# Minibinder mutations at the L-ectoine synthase interface

The target is L-ectoine synthase.

Target sequence: MIVKTKEEVVGTPREIFAPNGHWISRRYLLAGEGMGFSFHETIILAGTKTHIHYQNHLEAVFCVQGRGEVELIPSGERFLIEEGVMYALDKHDEHYLSASEEMRLICVFNPPLQGNEVHDEKGVYPLKKGQ

Starting binder sequence: QNALFERLMRMIRFLMRDSKRRQKISALKYLLMMLRAEKEEEEDEEDKETIEEVMQIIERILQQLEKEEEEESSQNQ

Predicted starting complex, target first:
């Protein structure tokens, strides 16, 4: 039985801040918990657009609150994300995730994340504009 | 440059409304540590200056929150 409170995650190594200021990730379950998946609460800050390509994980996302959009790459197909919408990157889909309003998302990854990953296919997300 | 400042300030404002004082202190300390590391790796002088400005704001917020935490503890004795 695993129970984790917000108090056990916020302000610890399980809370990751995007260097570019786009998001905050609160990682309740990671590979070390042995569940076979990871489980995160992610805050996407309003007015942001983030390029994401998880080449080694499938992800399911549920929007608890807020409003944004997923734009698939290369097709350009777009999906409105708002409260009650789930999307799953079942083909390791490269996309943009944007927030018109601050979004609170629940994210599940299979296989699980190790703990300090950021959204950049090169492993480090630069603070430079346009990347 | 204003965009980075605004995004980091939104992150701070989110933390200030999302948590109780003890968690705010812990989260801001961790954010400050992360920003210090990012400043050392940053090559753009304008972005580096932005990060430094935000770090100073966080330090002032932490000073006030820690003072309030200390005062509350003293009243409960």
């Amino acid at each position: 039985m695993i129970v984790k409170t917000k108090e056990e995650v916020v302000g610890t190594p399980r809370e990751i801040f995007a260097p570019n200021g786009h998001w905050i990730s609160r990682r309740y379950l990671l590979a070390g918990e042995g569940m076979g998946f990871s489980f995160h609460e992610t805050i996407i800050l309003a007015g942001t657009k983030t390029h994401i390509h998880y080449q080694n994980h499938l992800e399911a996302v549920f929007c608890v609150q807020g409003r944004g959009e997923v734009e698939l790459i290369p097709s350009g197909e777009r999906f409105l994300i708002e409260e009650g919408v789930m999307y799953a990157l079942d083909k390791h889909d490269e996309h943009y995730l944007s927030a018109s309003e601050e979004m609170r998302l629940i994210c599940v990854f299979n296989p699980p994340l190790q703990g300090n990953e950021v959204h950049d296919e090169k492993g480090v997300y630069p603070l430079k504009k346009g990347q | 440059q204003n965009a980075l400042f605004e995004r980091l300030m939104r992150m701070i404002r989110f933390l200030m409304r999302d948590s109780k004082r003890r968690q705010k202190i812990s989260a801001l300390k961790y954010l400050l540590m992360m920003l210090r590391a990012e400043k050392e790796e940053e090559e753009d002088e304008e972005d580096k200056e932005t990060i430094e400005e935000v770090m100073q704001i966080i330090e002032r917020i932490l000073q006030q929150l820690e003072k309030e935490e200390e005062e509350e503890s003293s009243q409960n004795q």

All structures here, and every gain, loss or lack of change, are computational estimates rather than measurements.

## Helix 1 and the helix 2 rim

The first mutant is L8H+M11T+S26L. On binder helix 1, M11 lies against target F17, G21, I24 and L45, and L8 grazes target G21. On helix 2, S26 grazes target G11. The mutant is inferior by the score, so the starting sequence remains the working design. T11 reaches only target F17, H8 has no steady partner, and L26 just brushes target V10 and G11. Threonine is probably too short to span this hydrophobic patch, although the three mutations cannot be judged separately.

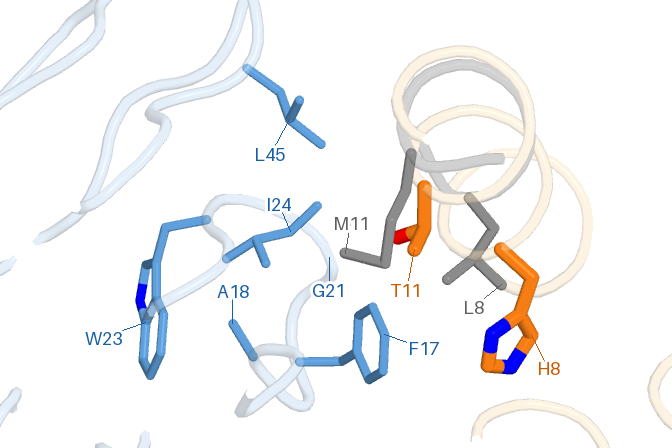
M11T and L8H near target F17, G21, I24 and L45, with old side chains in gray, new ones in orange and target residues in blue. Throughout, dashed lines are the polar contacts of just the one model drawn; the text goes by what most predictions agree on, which may be fewer bonds.

R7Y replaces a helix 1 arginine that hydrogen bonds to the backbone of target N20 and rests on target G21, H22 and T48. It is expected to reduce affinity sharply and is dropped. The mutant cannot be placed reliably on the target, perhaps because a broad, rigid ring fits poorly against this loop.

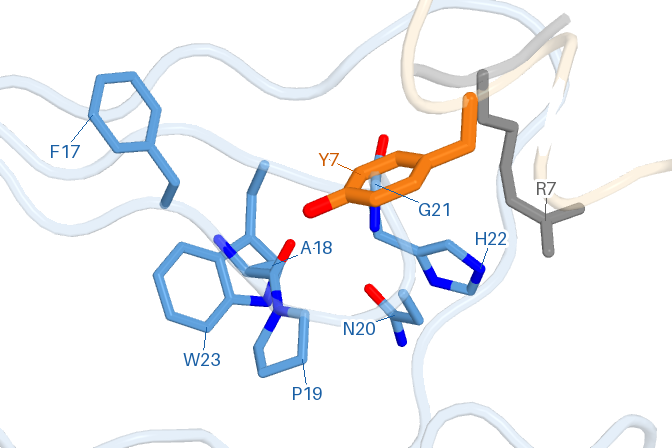
R7Y laid onto the earlier design's pose, beside target N20, G21 and H22.

E38D shortens a helix 2 side chain that leans on target P19. The score is about the same, and the working design keeps E38. D38 makes no lasting contact with the target, which suggests that the glutamate's contact with the proline contributes little.

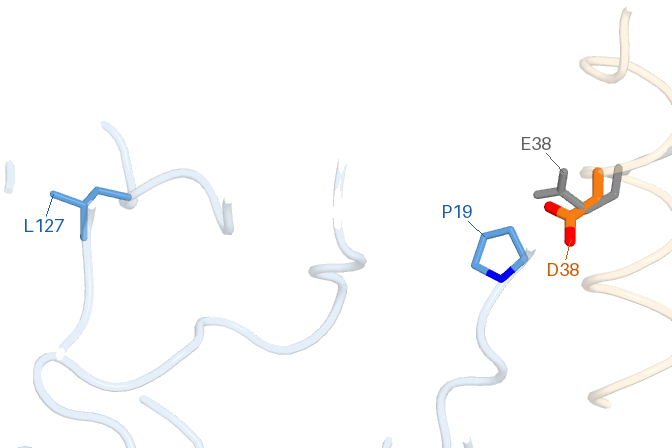
E38D with target P19 and L127.

F14Q changes the helix 1 ring that sits on target I24, R26, I43 and E102. By the score this mutant is far inferior, and it is set aside. No dependable binding pose emerges. A flexible, polar glutamine probably cannot replace the flat, nonpolar face that covers the two target isoleucines.

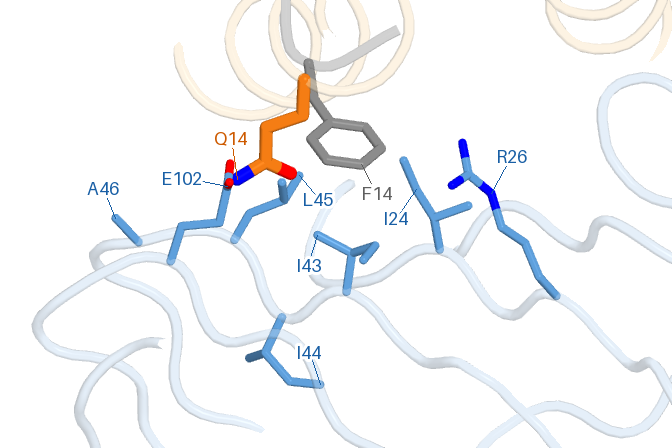
F14Q laid onto the earlier design's pose, near target I24, R26, I43 and E102.

## The target surface from V10 to H22

A27S adds a hydroxyl on helix 2, where the alanine only skims target V10, G11, E15 and F17. The mutation is expected to enhance affinity and enters the working design. S27 hydrogen bonds to target E15 and to the backbone of target G11. Nearby, binder M34 gains contact with target P19, while binder Y30 loses target F17. Serine appears small enough to fit this spot while satisfying polar groups that a methyl cannot.

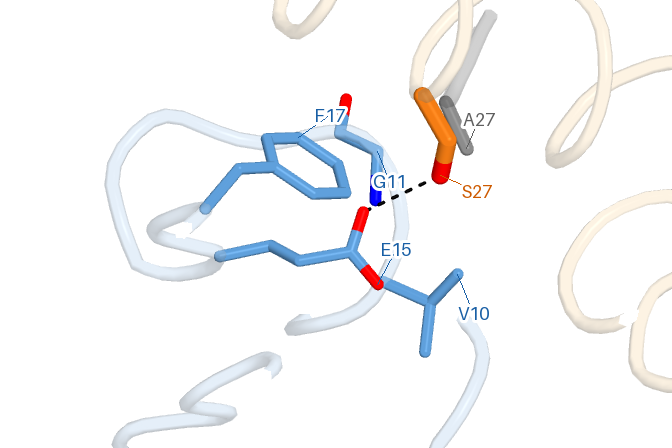
A27S among target V10, G11, E15 and F17.

R7I again replaces the arginine, which now touches target G21 and H22 and still bonds to the backbone of target N20. This mutant is superior by the score, and I7 is carried forward with S27. The isoleucine gives up the hydrogen bond but nestles against target G21, H22 and T48, and binder Y30 regains target F17. Given the tyrosine result, compact nonpolar packing seems to matter more here than either bulk or the hydrogen bond.

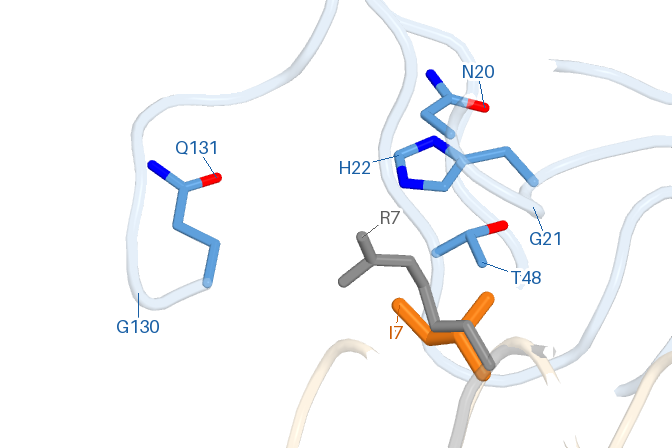
R7I beside target N20, G21, H22 and T48.

Y30H puts a smaller ring in place of the helix 2 tyrosine that spans target G11, T12, P13 and F17. It is expected to reduce affinity, so Y30 stays. H30 retains target F17 and bonds to the backbone of target E15, but leaves the G11 to P13 stretch. One new hydrogen bond apparently does not repay the lost coverage of that loop.

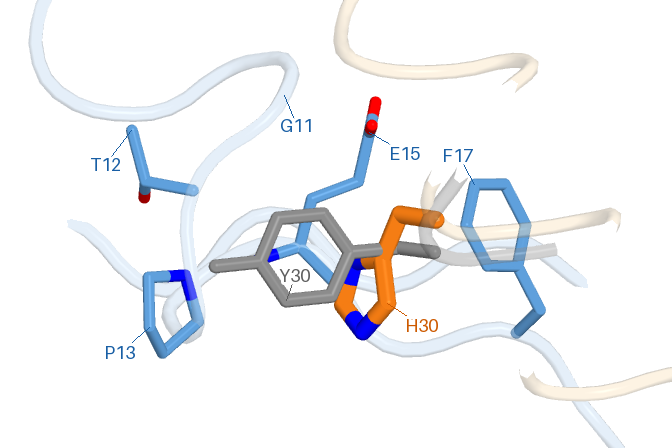
Y30H with target G11, T12, P13, E15 and F17.

## Helix 1 and the target surface around I24 and A46

R10K exchanges one positive residue for another on helix 1, where the arginine hydrogen bonds to the backbone of target A46. The score marks it as far inferior, and it is not kept. The binder shifts on the target, K10 finds no steady partner, and binder I7 comes away from target H22. Charge alone seems insufficient: arginine's longer reach and multiple donors may hold the backbone more dependably.

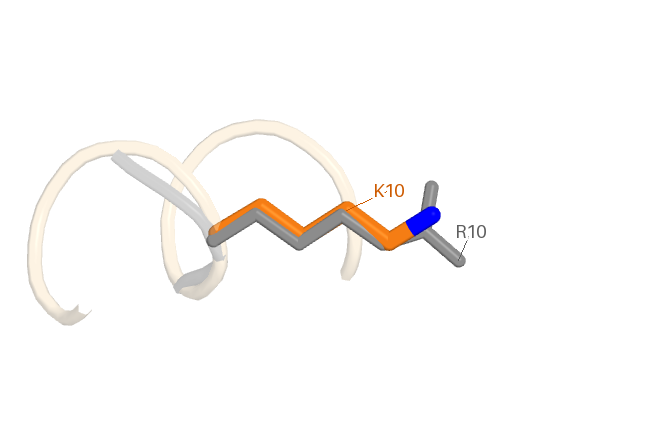
R10K with the old binder laid onto the new pose, where no target residue is close enough to be drawn.

F14Y adds a hydroxyl to the ring that contacts target I24, R26, I43 and E102. A large reduction in affinity is expected, and the working design is unchanged. Y14 still covers target I24, I43 and E102, and now hydrogen bonds to target R26. Binder D18 loses its salt bridge to target R104, while binder K20 gains one to target E7. These modest exchanges do not explain so large a drop.

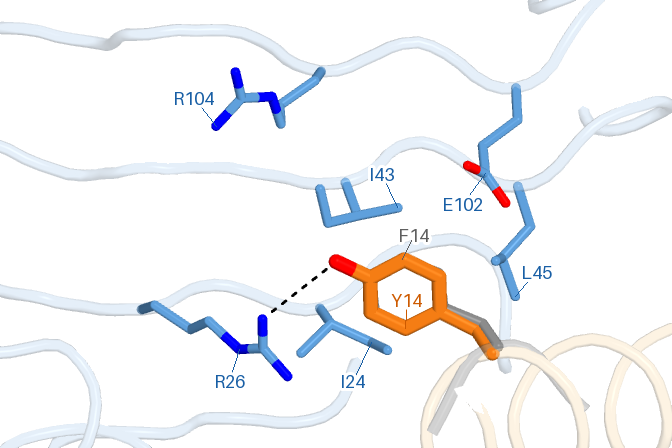
F14Y near target I24, R26, I43, E102 and R104.

I7D+Q23E+S26K introduces three charges. Binder I7 rests on target G21, H22 and T48, while on helix 2, Q23 touches target V10 and S26 touches target G11. The combination is inferior by the score and is discarded. D7 only brushes its surroundings. E23 contacts target K6, E7 and V10, forming a salt bridge with that lysine, and K26 bonds to the backbone of target E7. Binder S27 loses its bond to target G11, and binder F14 trades target R26 for L45. Weaker packing at position 7 may outweigh the new polar contacts, but no mutation is isolated.

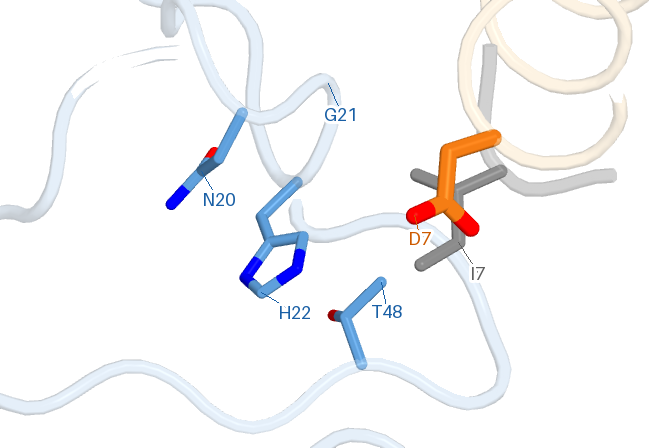
I7D beside target N20, G21, H22 and T48.

L15V+E38A+D44S trims three side chains. L15 on helix 1 meets target F17 and I24, E38 leans on target P19, and the loop residue D44 has no steady target contact. The mutant is expected to reduce affinity and is not adopted. V15 keeps target F17 but falls short of I24, A38 hardly reaches target P19, and S44 remains uninvolved. Since shortening position 38 made little difference earlier, the valine is the likeliest cause.

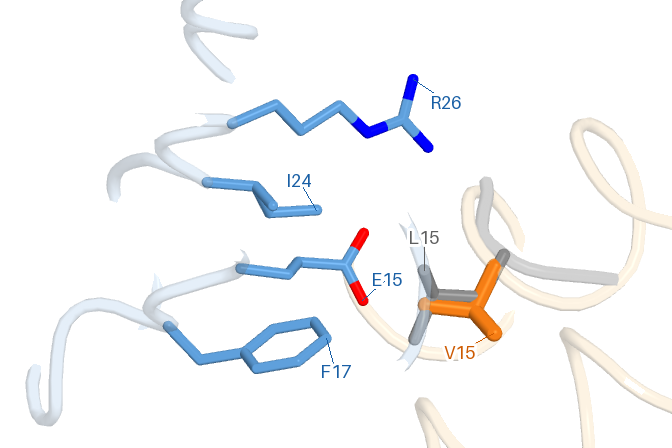
L15V with target E15, F17, I24 and R26.

R10E reverses the charge of the binder residue that bonds to the backbone of target A46. It is far inferior by the score, and the arginine is retained. The prediction settles on no reliable complex. Glutamate cannot donate a hydrogen bond to a backbone carbonyl, and it may also be repelled by target E102.

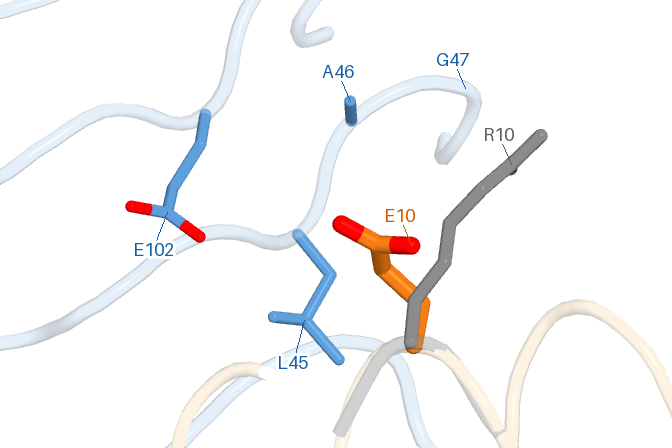
R10E laid onto the earlier design's pose, near target L45, A46, G47 and E102.

R10E+S26E+E38M alters the same link to target A46, along with the contacts from binder S26 to target G11 and from binder E38 to target P19. Affinity is expected to fall steeply, and none of the three is kept. The binder's placement is again uncertain. R10E did as much alone, so this mutant says little about the other two mutations.

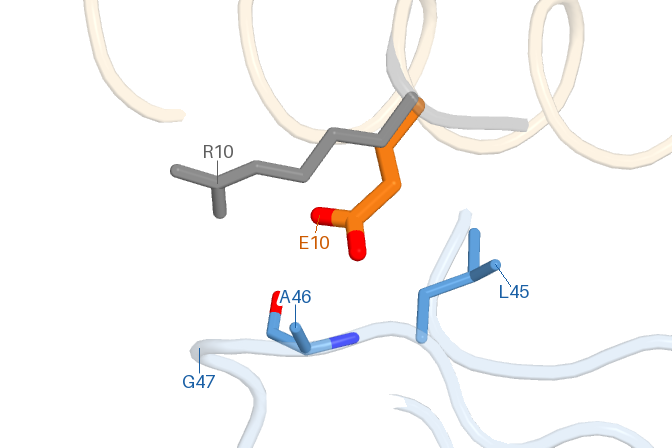
R10E laid onto the earlier design's pose, beside target L45, A46 and G47.

## Both sides of target F17 and the P19 edge

M11E+S27I+Y30L changes three well-connected binder positions. M11 covers target F17, G21, I24 and L45, S27 bonds to target G11 and E15, and Y30 spans target G11 to P13 and F17. The result is far inferior by the score and leaves the working design as it is. There is no trustworthy pose to inspect. A charge on the hydrophobic patch, the loss of the serine hydroxyl and the loss of the ring could each contribute.

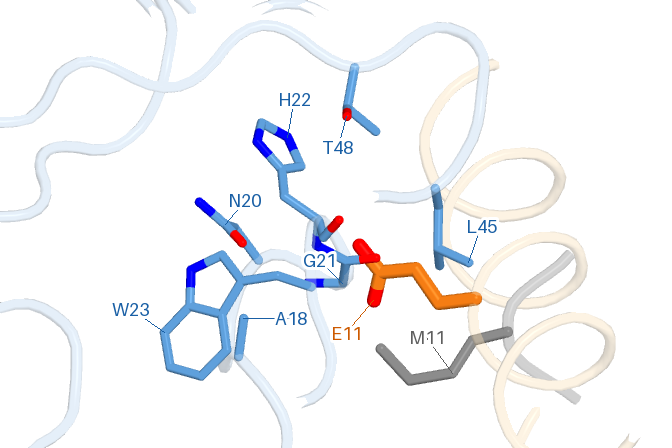
M11E laid onto the earlier design's pose, near target G21, H22, W23 and L45.

F14Y+M34T+I51Y involves all three binder helices. F14 sits on target I24, R26, I43 and E102, M34 touches target P19, and I51 on helix 3 has no steady target contact. Together the mutations are expected to enhance affinity, and all three join the working design. Y51 reaches the backbone of target P19 with a hydrogen bond, T34 stays against that proline, and binder L4 picks up target N20. Y14 bonds to target R26 and binder D18 loses target R104, just as with F14Y alone. Because that single mutant fared so poorly, the benefit presumably depends on T34, Y51 or the combination. The new helix 3 contact is a plausible source, but is not tested separately.

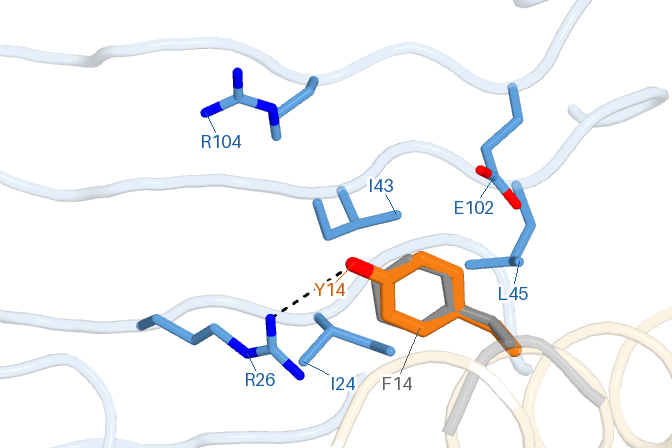
F14Y with target I24, R26, I43, L45, E102 and R104.

Q23E+Y30N+E49R replaces binder Q23, which touches target V10, and Y30, which covers target G11 to P13 and F17. The third position, E49 on helix 3, has no steady partner. This mutant is expected to reduce affinity greatly and is dropped. N30 keeps target F17 and bonds to the backbone of target T12, but no longer lies across the loop. E23 still touches target V10 but sits close to the like charge of target E7. R49 makes no lasting contact, and binder T34 leaves target P19. As with H30, lost coverage is a likely cost, and repulsion may add to it.

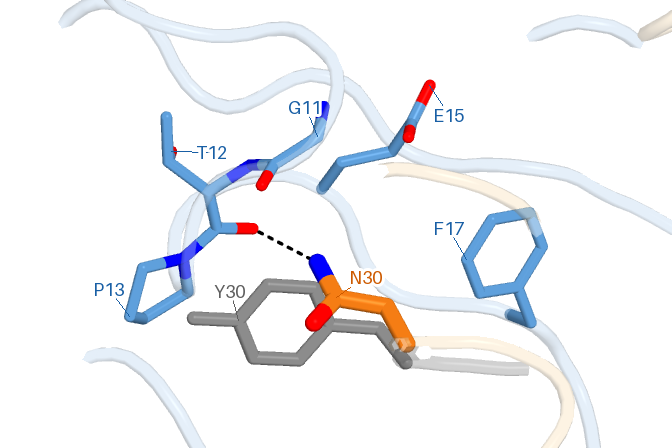
Y30N with target G11, T12, P13, E15 and F17.

R10K+Q23E+S26K changes the binder residues that contact target A46, V10 and G11, respectively. It is inferior by the score and is not carried forward. This time K10 keeps the backbone bond to target A46, so lysine can make it, though apparently not consistently. E23 lies against target K6, E7 and V10, again near a like charge, and K26 touches target V10. Three other binder contacts go: L4 with target N20, Y14 with target R26, and S27 with target G11. That last bond also vanished in the earlier mutant with Q23E+S26K, suggesting that the pair unsettles this edge, though the blame cannot be divided.

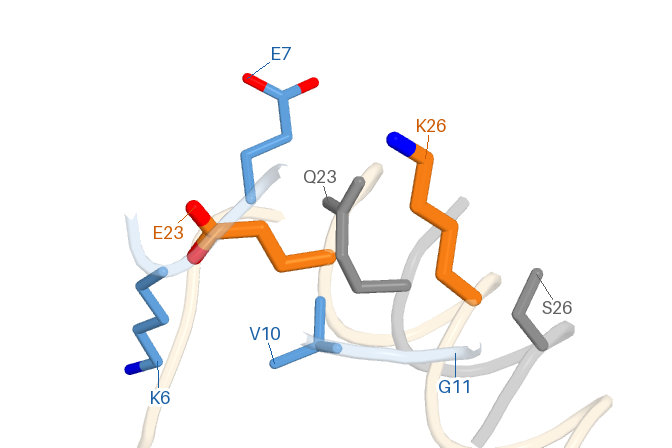
Q23E and S26K near target K6, E7, V10 and G11.

## What the target wants from a binder

The best design overall is R7I+F14Y+A27S+M34T+I51Y. It is far superior to the start by the score, and its interface is predicted with confidence.

Final binder sequence: QNALFEILMRMIRYLMRDSKRRQKISSLKYLLMTLRAEKEEEEDEEDKETYEEVMQIIERILQQLEKEEEEESSQNQ

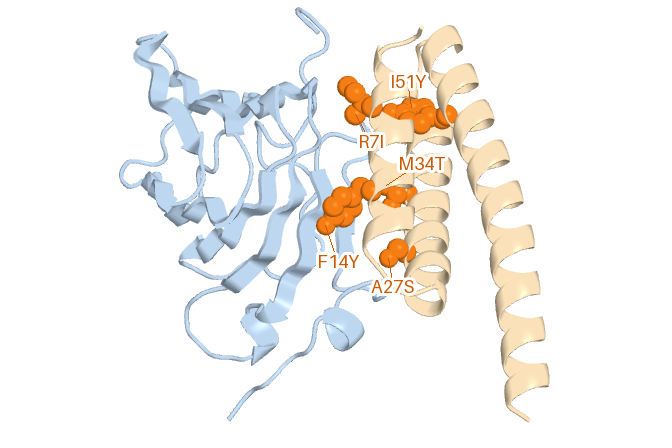
The whole final complex, with the target in pale blue, the binder in pale orange and the side chains that differ from the start as orange spheres.

On helix 1, the predictions favor nonpolar side chains long enough to cover target F17, I24 and L45, as binder M11 and L15 do, though both are tested only in combinations. Position 7 does best with a compact isoleucine against target G21, H22 and T48, and position 10 with an arginine directed at the backbone of target A46. Position 14 appears to need an aromatic ring over target I24 and I43, with tyrosine favored only alongside T34 and Y51. Binder R17 and D18 form salt bridges, to target E102 and to target K6 and R26 respectively, but are never mutated.

On helix 2, the predictions favor a small hydroxyl at position 27 for target G11 and E15, and a full tyrosine at position 30 across the target's G11 to P13 loop and F17. Binder T34, L35, E38 and Y51 surround target P19, and position 38 tolerates a shorter acid.

The predictions weigh against tyrosine at binder position 7, lysine or glutamate at 10, glutamine at 14 and smaller residues at 30. With less certainty, they also disfavor shortening 11 or 15 and placing acids at 7, 11 or 23. A new hydrogen bond that comes at the cost of existing packing is generally a poor trade on this surface.